A binder for this site had to satisfy two kinds of chemistry at once. The target, a SPOR domain-containing protein from Candidatus Schekmanbacteria, presented strands and loops on which aromatic and aliphatic side chains lay among charged ones. Covering nonpolar surface is generally favorable, but taking water away from a charge is costly unless a polar partner replaces it.

The target sequence was: MKNSYYTVKVAIFTISKFADSQYESLKKKGYDVYIETVGGFGRKKSYTVGVGEFKSKVEAEKIAETIRTMERLKAEVIDIRF

The starting binder was a nanobody of 119 residues: QVQLVESGGGLVQAGGSLRLSCAASGIGADFAISGWYRQAPGKERELVAGINKRSGGTYYADSVKGRFTISRDNAKNTVYLQMNSLKPEDTAVYYCAAKKGLIDEYGYWGQGTQVTVSS

In silico complex, binder last:
Amino acid sequence: MKNSYYTVKVAIFTISKFADSQYESLKKKGYDVYIETVGGFGRKKSYTVGVGEFKSKVEAEKIAETIRTMERLKAEVIDIRF
Amino acid sequence: QVQLVESGGGLVQAGGSLRLSCAASGIGADFAISGWYRQAPGKERELVAGINKRSGGTYYADSVKGRFTISRDNAKNTVYLQMNSLKPEDTAVYYCAAKKGLIDEYGYWGQGTQVTVSS
């Protein structure tokens, strides 16, 4: 039984301002974009820009390919695990 | 700094119901995914149910599908597990857990609440 979701990772930044800029650009174009902060105390913070959540890997890959070709950005489908 | 506190456990007869609550508090208690794990004596801790805050998407272990429902009250920063049609095999310590991210993650854990289902 498959209960995992998929998301599309677009970028990782070490400076929050750059992640915010990419977020706003993608949001304006209608992408379901988000930022999550990783790291902190004792470790360097990073800011990951991601797009969407999908139950189907096929749906996630379609969005990833759109981002690669239309936005000219890196895009990687990854599993969301509970 | 972040604290997860479970409540609602107890003793119940088979066929009964319980509702567990997991209240989150503290700076940084804004989680992408929250879930319930359980551990019976001598067994490995297992994921029972999970909920994605952003999408509302849920996960259930096969053993609890149709009987358990996970839900979230964003205003109270609280996650619930409604457990219906309880069986003796549901007896375990139930732990609330949370992740800050979808992609990269920490595990945050409560202290656990005992659920005992008598036949």

Numbering ran sequentially along each chain, without an antibody numbering scheme. Every structure here, like every gain, loss or neutral effect, was a computational estimate rather than a measurement.

At the start, the binder's second complementarity-determining region (CDR2) made polar contacts with target Tyr5, Asp32 and Glu53. CDR3 lay along the target strand carrying Tyr34, Glu36 and Val38, while CDR1 and framework residues touched target Phe82. Each step mutated the parent sequence, meaning the best design so far, and was compared with it.

## Step 1: S55N and I103W

The mutations S55N in CDR2 and I103W in CDR3 left predicted binding essentially unchanged. Asn55 kept the serine's hydrogen bond to target Glu53. Trp103 gave up the isoleucine's packing and backbone hydrogen bond with target Glu36, kept Ile78, and reached Thr48 and Ile80. The new packing may have offset the lost bond. Neither mutation was kept.

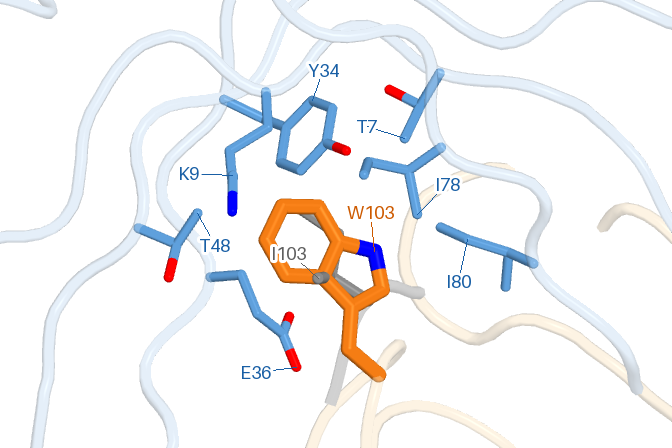
I103W is shown near target Glu36, Thr48, Ile78 and Ile80, with the old side chain gray, the new one orange and target residues blue. Throughout, dashed lines are the polar contacts of just the one model drawn; only those that persist from model to model count as bonds in the text.

## Step 2: E105P

E105P in CDR3 improved predicted binding and entered the parent sequence. Glu105 had only grazed target Arg81, and proline made no lasting contact. The binder shifted, however, bringing its Ile33 against target Ile80, Tyr37 against Phe82 and Leu47 against Arg81, while its Leu47 and Tyr59 left Phe82. Proline restricts the backbone, so the benefit may have come through loop shape.

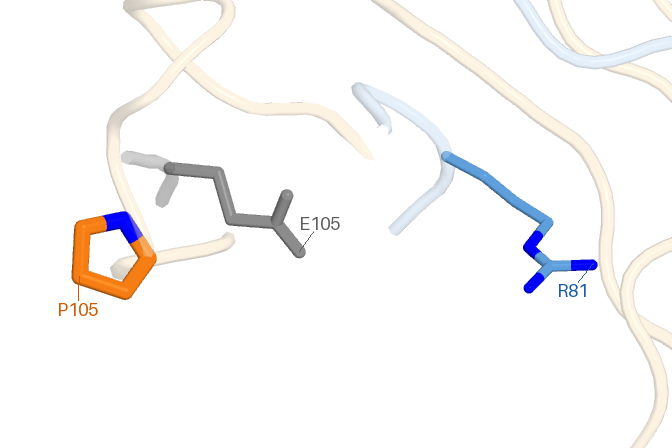
E105P is shown beside target Arg81.

## Step 3: R54L and D104V

Together, R54L in CDR2 and D104V in CDR3 were strongly disfavored by the calculation and were dropped. Arg54 had formed salt bridges with target Asp32 and Glu53 and rested against Tyr34, whereas Asp104 had hardly touched the target. The variant could not be placed reliably. Removing a positive charge from an acidic patch was a plausible cause, though the two mutations were not separated.

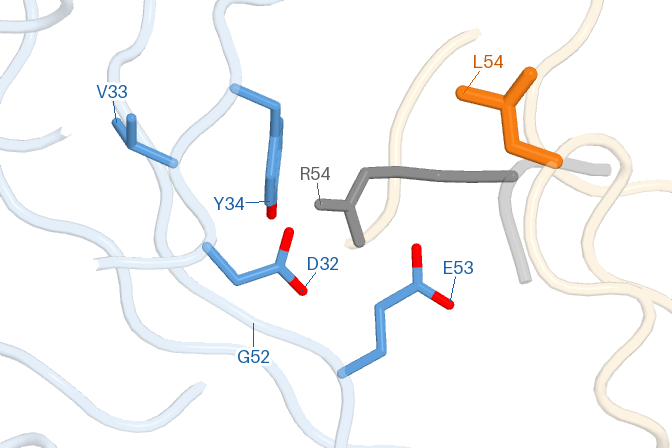
R54L is overlaid on the parent's pose near target Asp32, Tyr34 and Glu53.

## Step 4: I33G and S55G

With I33G in CDR1 and S55G in CDR2, predicted affinity was lower, and the parent sequence stood. No dependable binding geometry emerged. Glycine removed the side chains that had packed against target Ile80 and hydrogen-bonded to Glu53, respectively, and may also have loosened both loops.

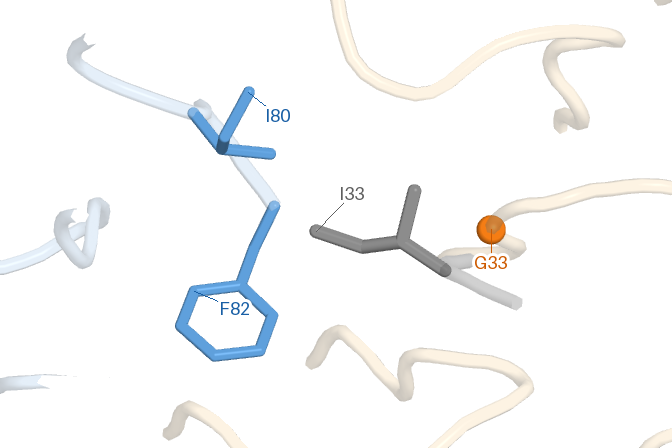
I33G is shown with target Ile80 and Phe82.

## Step 5: S34A and N52F

S34A in CDR1 and N52F in CDR2 were expected to enhance affinity, and both were carried forward. Asn52 had hydrogen-bonded to target Glu53; Phe52 instead packed against Tyr5, Glu53, Ile80 and Phe82. Ala34 brushed target Phe82, where serine had made no steady contact.

The ring plausibly covered nonpolar surface while binder Arg54 and Ser55 continued to satisfy the glutamate. That made N52F the likelier contributor, although it was not tested alone.

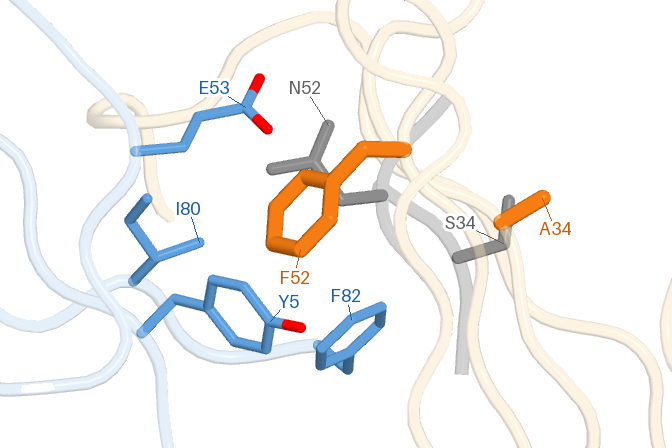
N52F and S34A are shown with target Tyr5, Glu53, Ile80 and Phe82.

## Step 6: F52Y and R54K

The CDR2 pair F52Y and R54K reduced predicted binding and was discarded. Tyr52 retained most of the phenylalanine's partners but lost target Phe82, and binder Tyr37 lost its hydrogen bond to that residue's backbone. Lys54 kept the salt bridge to target Asp32 but neither the bridge to Glu53 nor the packing on Tyr34. Either conservative change could have been responsible.

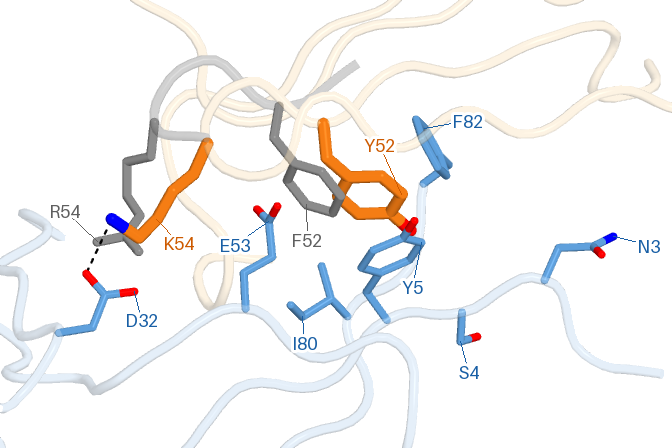
F52Y and R54K are shown among target Tyr5, Asp32, Glu53 and Phe82.

## Step 7: R54H

R54H alone was expected to hurt, so arginine stayed. His54 touched and hydrogen-bonded to target Asp32, but both salt bridges and the packing on Tyr34 and Glu53 disappeared. Histidine is shorter and usually neutral, which probably left it unable to serve two carboxylates.

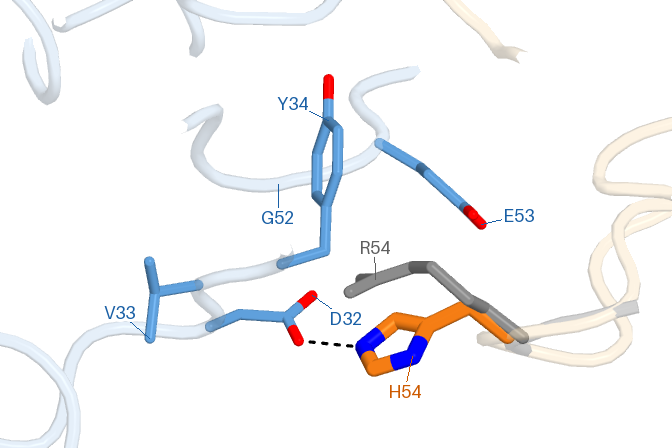
R54H is shown near target Asp32, Tyr34 and Glu53.

## Step 8: R54Y

The calculation disfavored R54Y, which was also set aside. Tyr54 made only glancing contact with target Glu53, and a new contact between binder Ile33 and target Ile80 did not compensate. A large polar ring apparently could not replace arginine's charged, branched tip at this acidic patch.

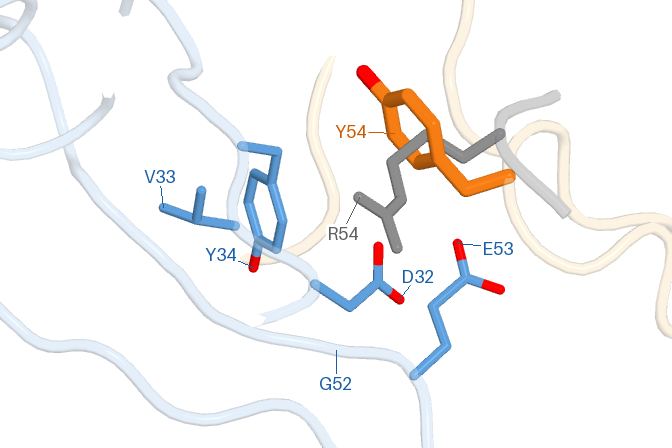
R54Y is shown with target Asp32, Tyr34 and Glu53.

## Step 9: F52V and S55N

Combining F52V and S55N in CDR2 lowered predicted affinity, and neither was retained. Val52 still met target Tyr5, Glu53 and Phe82 but fell short of Ile80. Asn55 lost the hydrogen bond to target Glu53, although the same mutation had preserved it in step 1. A residue's contacts thus appeared to depend on its neighbors.

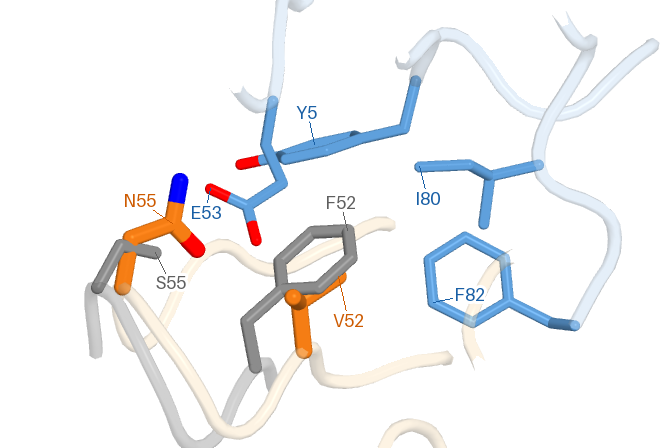
F52V and S55N are shown with target Tyr5, Glu53, Ile80 and Phe82.

## Step 10: K99Y and I103N

The CDR3 mutations K99Y and I103N sharply reduced predicted binding and were rejected. Lys99 had hydrogen-bonded to the backbone of target Arg81, and Ile103 had packed against target Thr7, Lys9, Glu36 and Ile78. The variant's placement was too uncertain to assign contacts. Losing the lysine's bond, or putting a polar amide where a hydrocarbon had packed, might each have been costly.

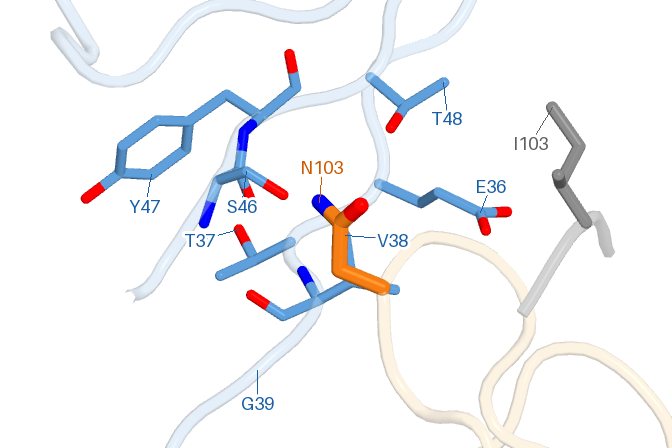
I103N is superimposed on the parent's pose near target Glu36, Val38 and Thr48.

## Step 11: K99R

K99R was favored by the calculation and joined the parent sequence. Arg99 kept the hydrogen bond to the backbone of target Arg81, and binder Leu47 gained contact with target Asn3. Arginine's reach and multiple donors may have suited the backbone carbonyl better, but the contacts alone did not clearly explain the gain.

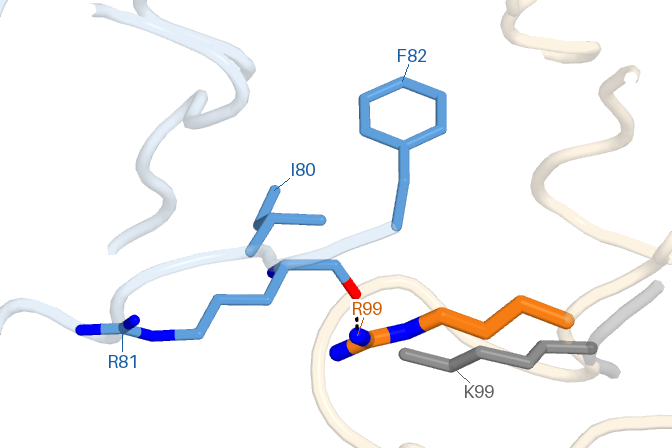
K99R is shown beside target Ile80, Arg81 and Phe82.

## Step 12: I103G and D104S

With I103G and D104S in CDR3, predicted affinity was far lower, and the pair was dropped. Ile103 had covered target Thr7, Lys9, Tyr34 and Glu36, and Asp104 had rested on Val38. No trustworthy complex was obtained. Glycine could not supply that packing, and its flexibility may have weakened the loop's backbone hydrogen bond to target Glu36.

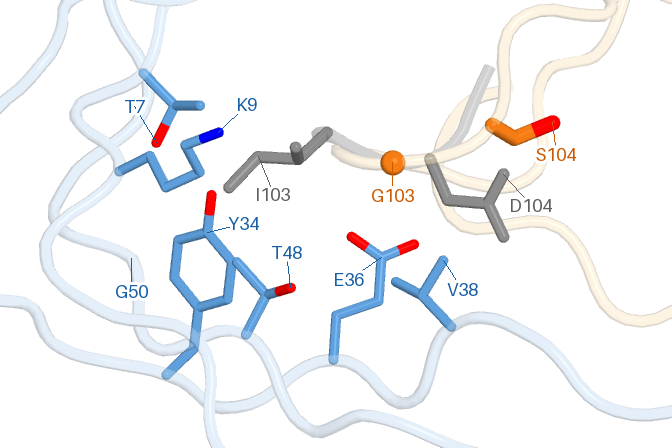
I103G and D104S are shown with target Thr7, Lys9, Tyr34, Glu36 and Val38.

## Step 13: R54K and D104A

R54K with D104A was expected to reduce affinity and was not kept. Lys54 again formed a salt bridge only with target Asp32, giving up Glu53 and Tyr34. Ala104 exchanged packing on target Val38 for a backbone hydrogen bond to Glu36. As in step 6, positive charge alone seemed insufficient at position 54, though lysine had a companion mutation both times.

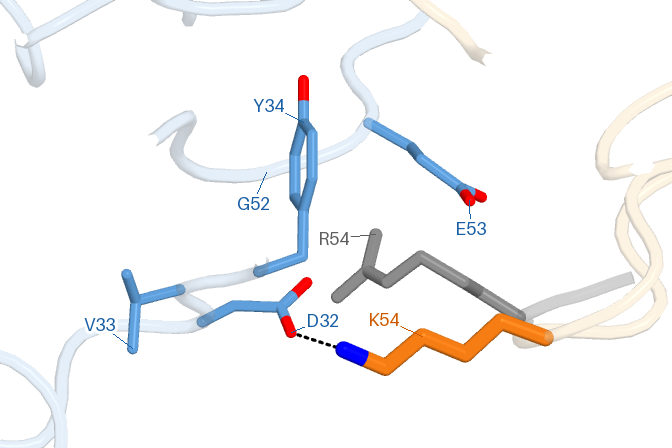
R54K is shown near target Asp32, Tyr34 and Glu53.

## Step 14: D104E

D104E in CDR3 reduced predicted binding, so aspartate remained. Glu104 kept the contact with target Val38 and added a backbone hydrogen bond to Glu36, while binder Arg99 gained packing on target Arg81. These contacts did not account for the loss.

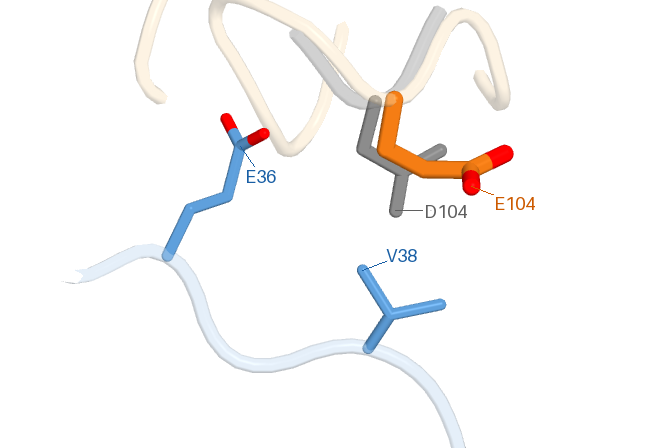
D104E is shown with target Glu36 and Val38.

## Step 15: G50A and G57S

After G50A and G57S in CDR2, predicted affinity was higher, and both passed into the parent sequence. Gly50 had scarcely reached target Phe82, whereas the alanine methyl group packed against it. Ser57 made a faint new contact with target Glu53. Filling a small gap beside Phe82 was a reasonable explanation, but replacing either glycine could also have steadied the backbone.

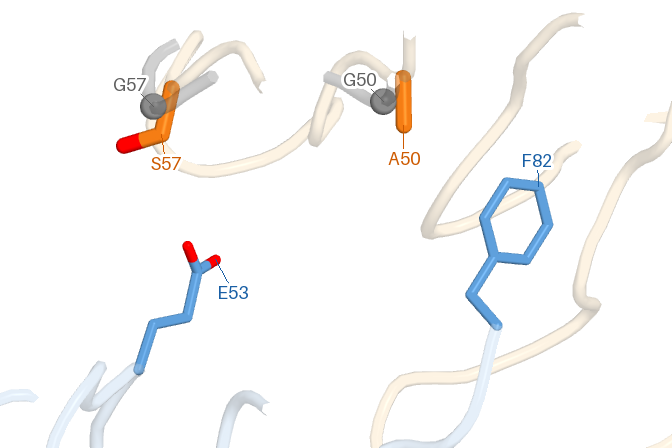
G50A and G57S are shown with target Glu53 and Phe82.

## Step 16: A97P

A97P, at the base of CDR3, was expected to hurt greatly and was rejected. Ala97 had packed against target Phe82, and proline lost that contact. The binder shifted, its Tyr37 and Arg99 lost packing on target Phe82 and Ile80, respectively, and its Asp30 approached the like-charged target Glu36. Proline lacks an amide hydrogen and may have disturbed the strand leading into the loop.

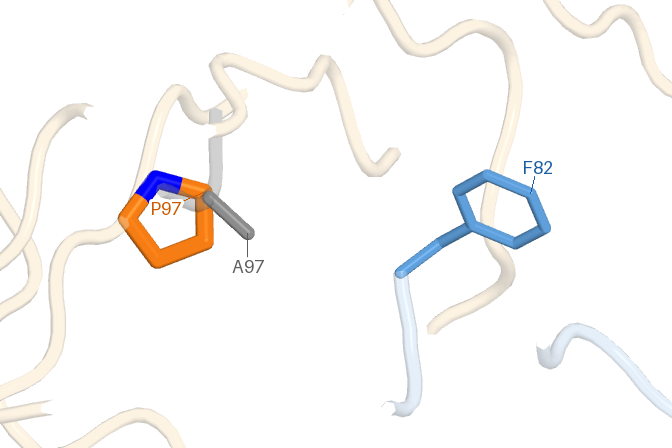
A97P is shown beside target Phe82.

## Step 17: I33V and F52L

I33V in CDR1 with F52L in CDR2 was heavily disfavored by the calculation, and the parent sequence stood. Val33 still touched target Phe82, and Leu52 kept Tyr5 and Glu53 while adding Phe82. Elsewhere, contacts with target Tyr5 were gained, but binder Ala97 left Phe82 and binder Arg99 lost its packing on Ile80 and Phe82. The smaller side chains may have altered the fit around Phe82, although the size of the loss was not obvious from the contacts.

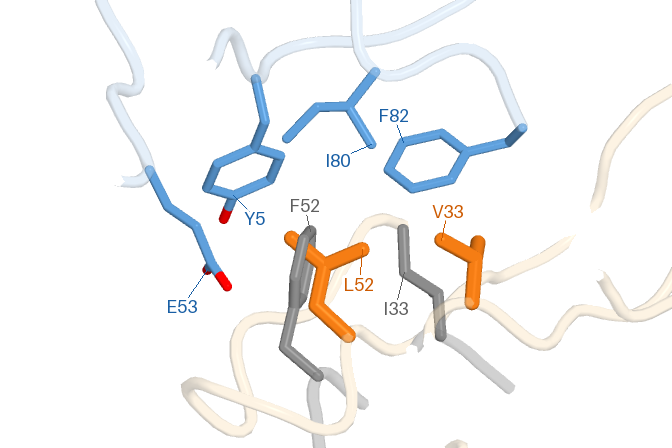
F52L and I33V are shown with target Tyr5, Glu53, Ile80 and Phe82.

## Step 18: I103Y

I103Y in CDR3 greatly reduced predicted binding and was discarded. Tyr103 kept the isoleucine's contacts, added packing on target Thr7, Glu36 and Ile78, and hydrogen-bonded to Tyr34. Meanwhile, binder Arg99 lost target Ile80 and binder Leu102 lost Glu53. The contacts explained so large a drop poorly, as did bulk alone, since tryptophan had been tolerated in the earlier setting of step 1.

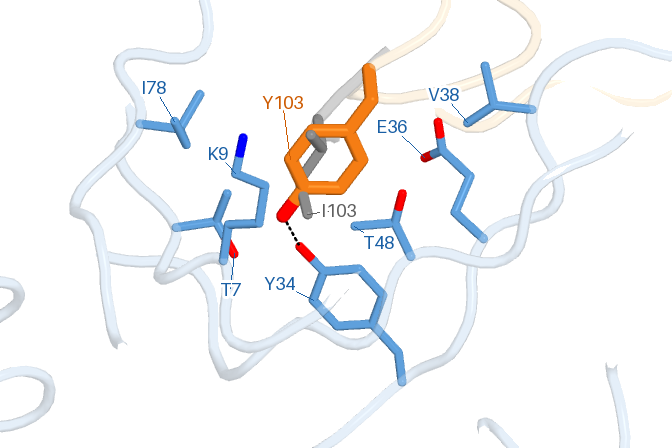
I103Y is shown among target Thr7, Lys9, Tyr34, Glu36, Thr48 and Ile78.

## The resulting design

The best design came from step 15 and carried S34A, G50A, N52F, G57S, K99R and E105P. Its predicted binding was much improved over the start, and its interface was modelled with confidence.

Its sequence was: QVQLVESGGGLVQAGGSLRLSCAASGIGADFAIAGWYRQAPGKERELVAAIFKRSGSTYYADSVKGRFTISRDNAKNTVYLQMNSLKPEDTAVYYCAARKGLIDPYGYWGQGTQVTVSS

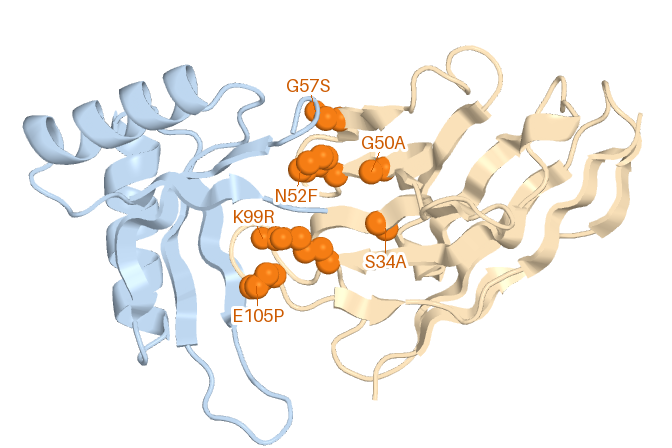
The whole complex is shown with the target pale blue, the binder pale orange and side chains that differ from the start as orange spheres.

The predictions favored a close, largely nonpolar enclosure for target Phe82, built from binder Ile33, Tyr37, Leu47, Ala50 and Ala97. Arg99 completed it while covering target Ile80 and hydrogen-bonding to the backbone of Arg81. Nearby, phenylalanine was preferred at binder position 52, against target Tyr5 and Glu53, although every comparison there involved a second mutation.

At the acidic patch of target Asp32 and Glu53, the predictions favored arginine at binder position 54, the only residue tried that bridged both, with Ser55 as a further polar partner. Along the target's strands, they favored the aliphatic packing of Ile103 beside the unmutated Leu102, aspartate at position 104, and backbone hydrogen bonds to target Glu36.

The changes to avoid, by these estimates, were replacing binder Arg54, lengthening Asp104, and placing proline at position 97 or tyrosine at 103. Pairs that shrank Ile33, Phe52 or Ile103 were also disfavored. Proline was predicted to help at position 105, which had almost no target contact to lose, and added contacts did not by themselves mean higher predicted affinity.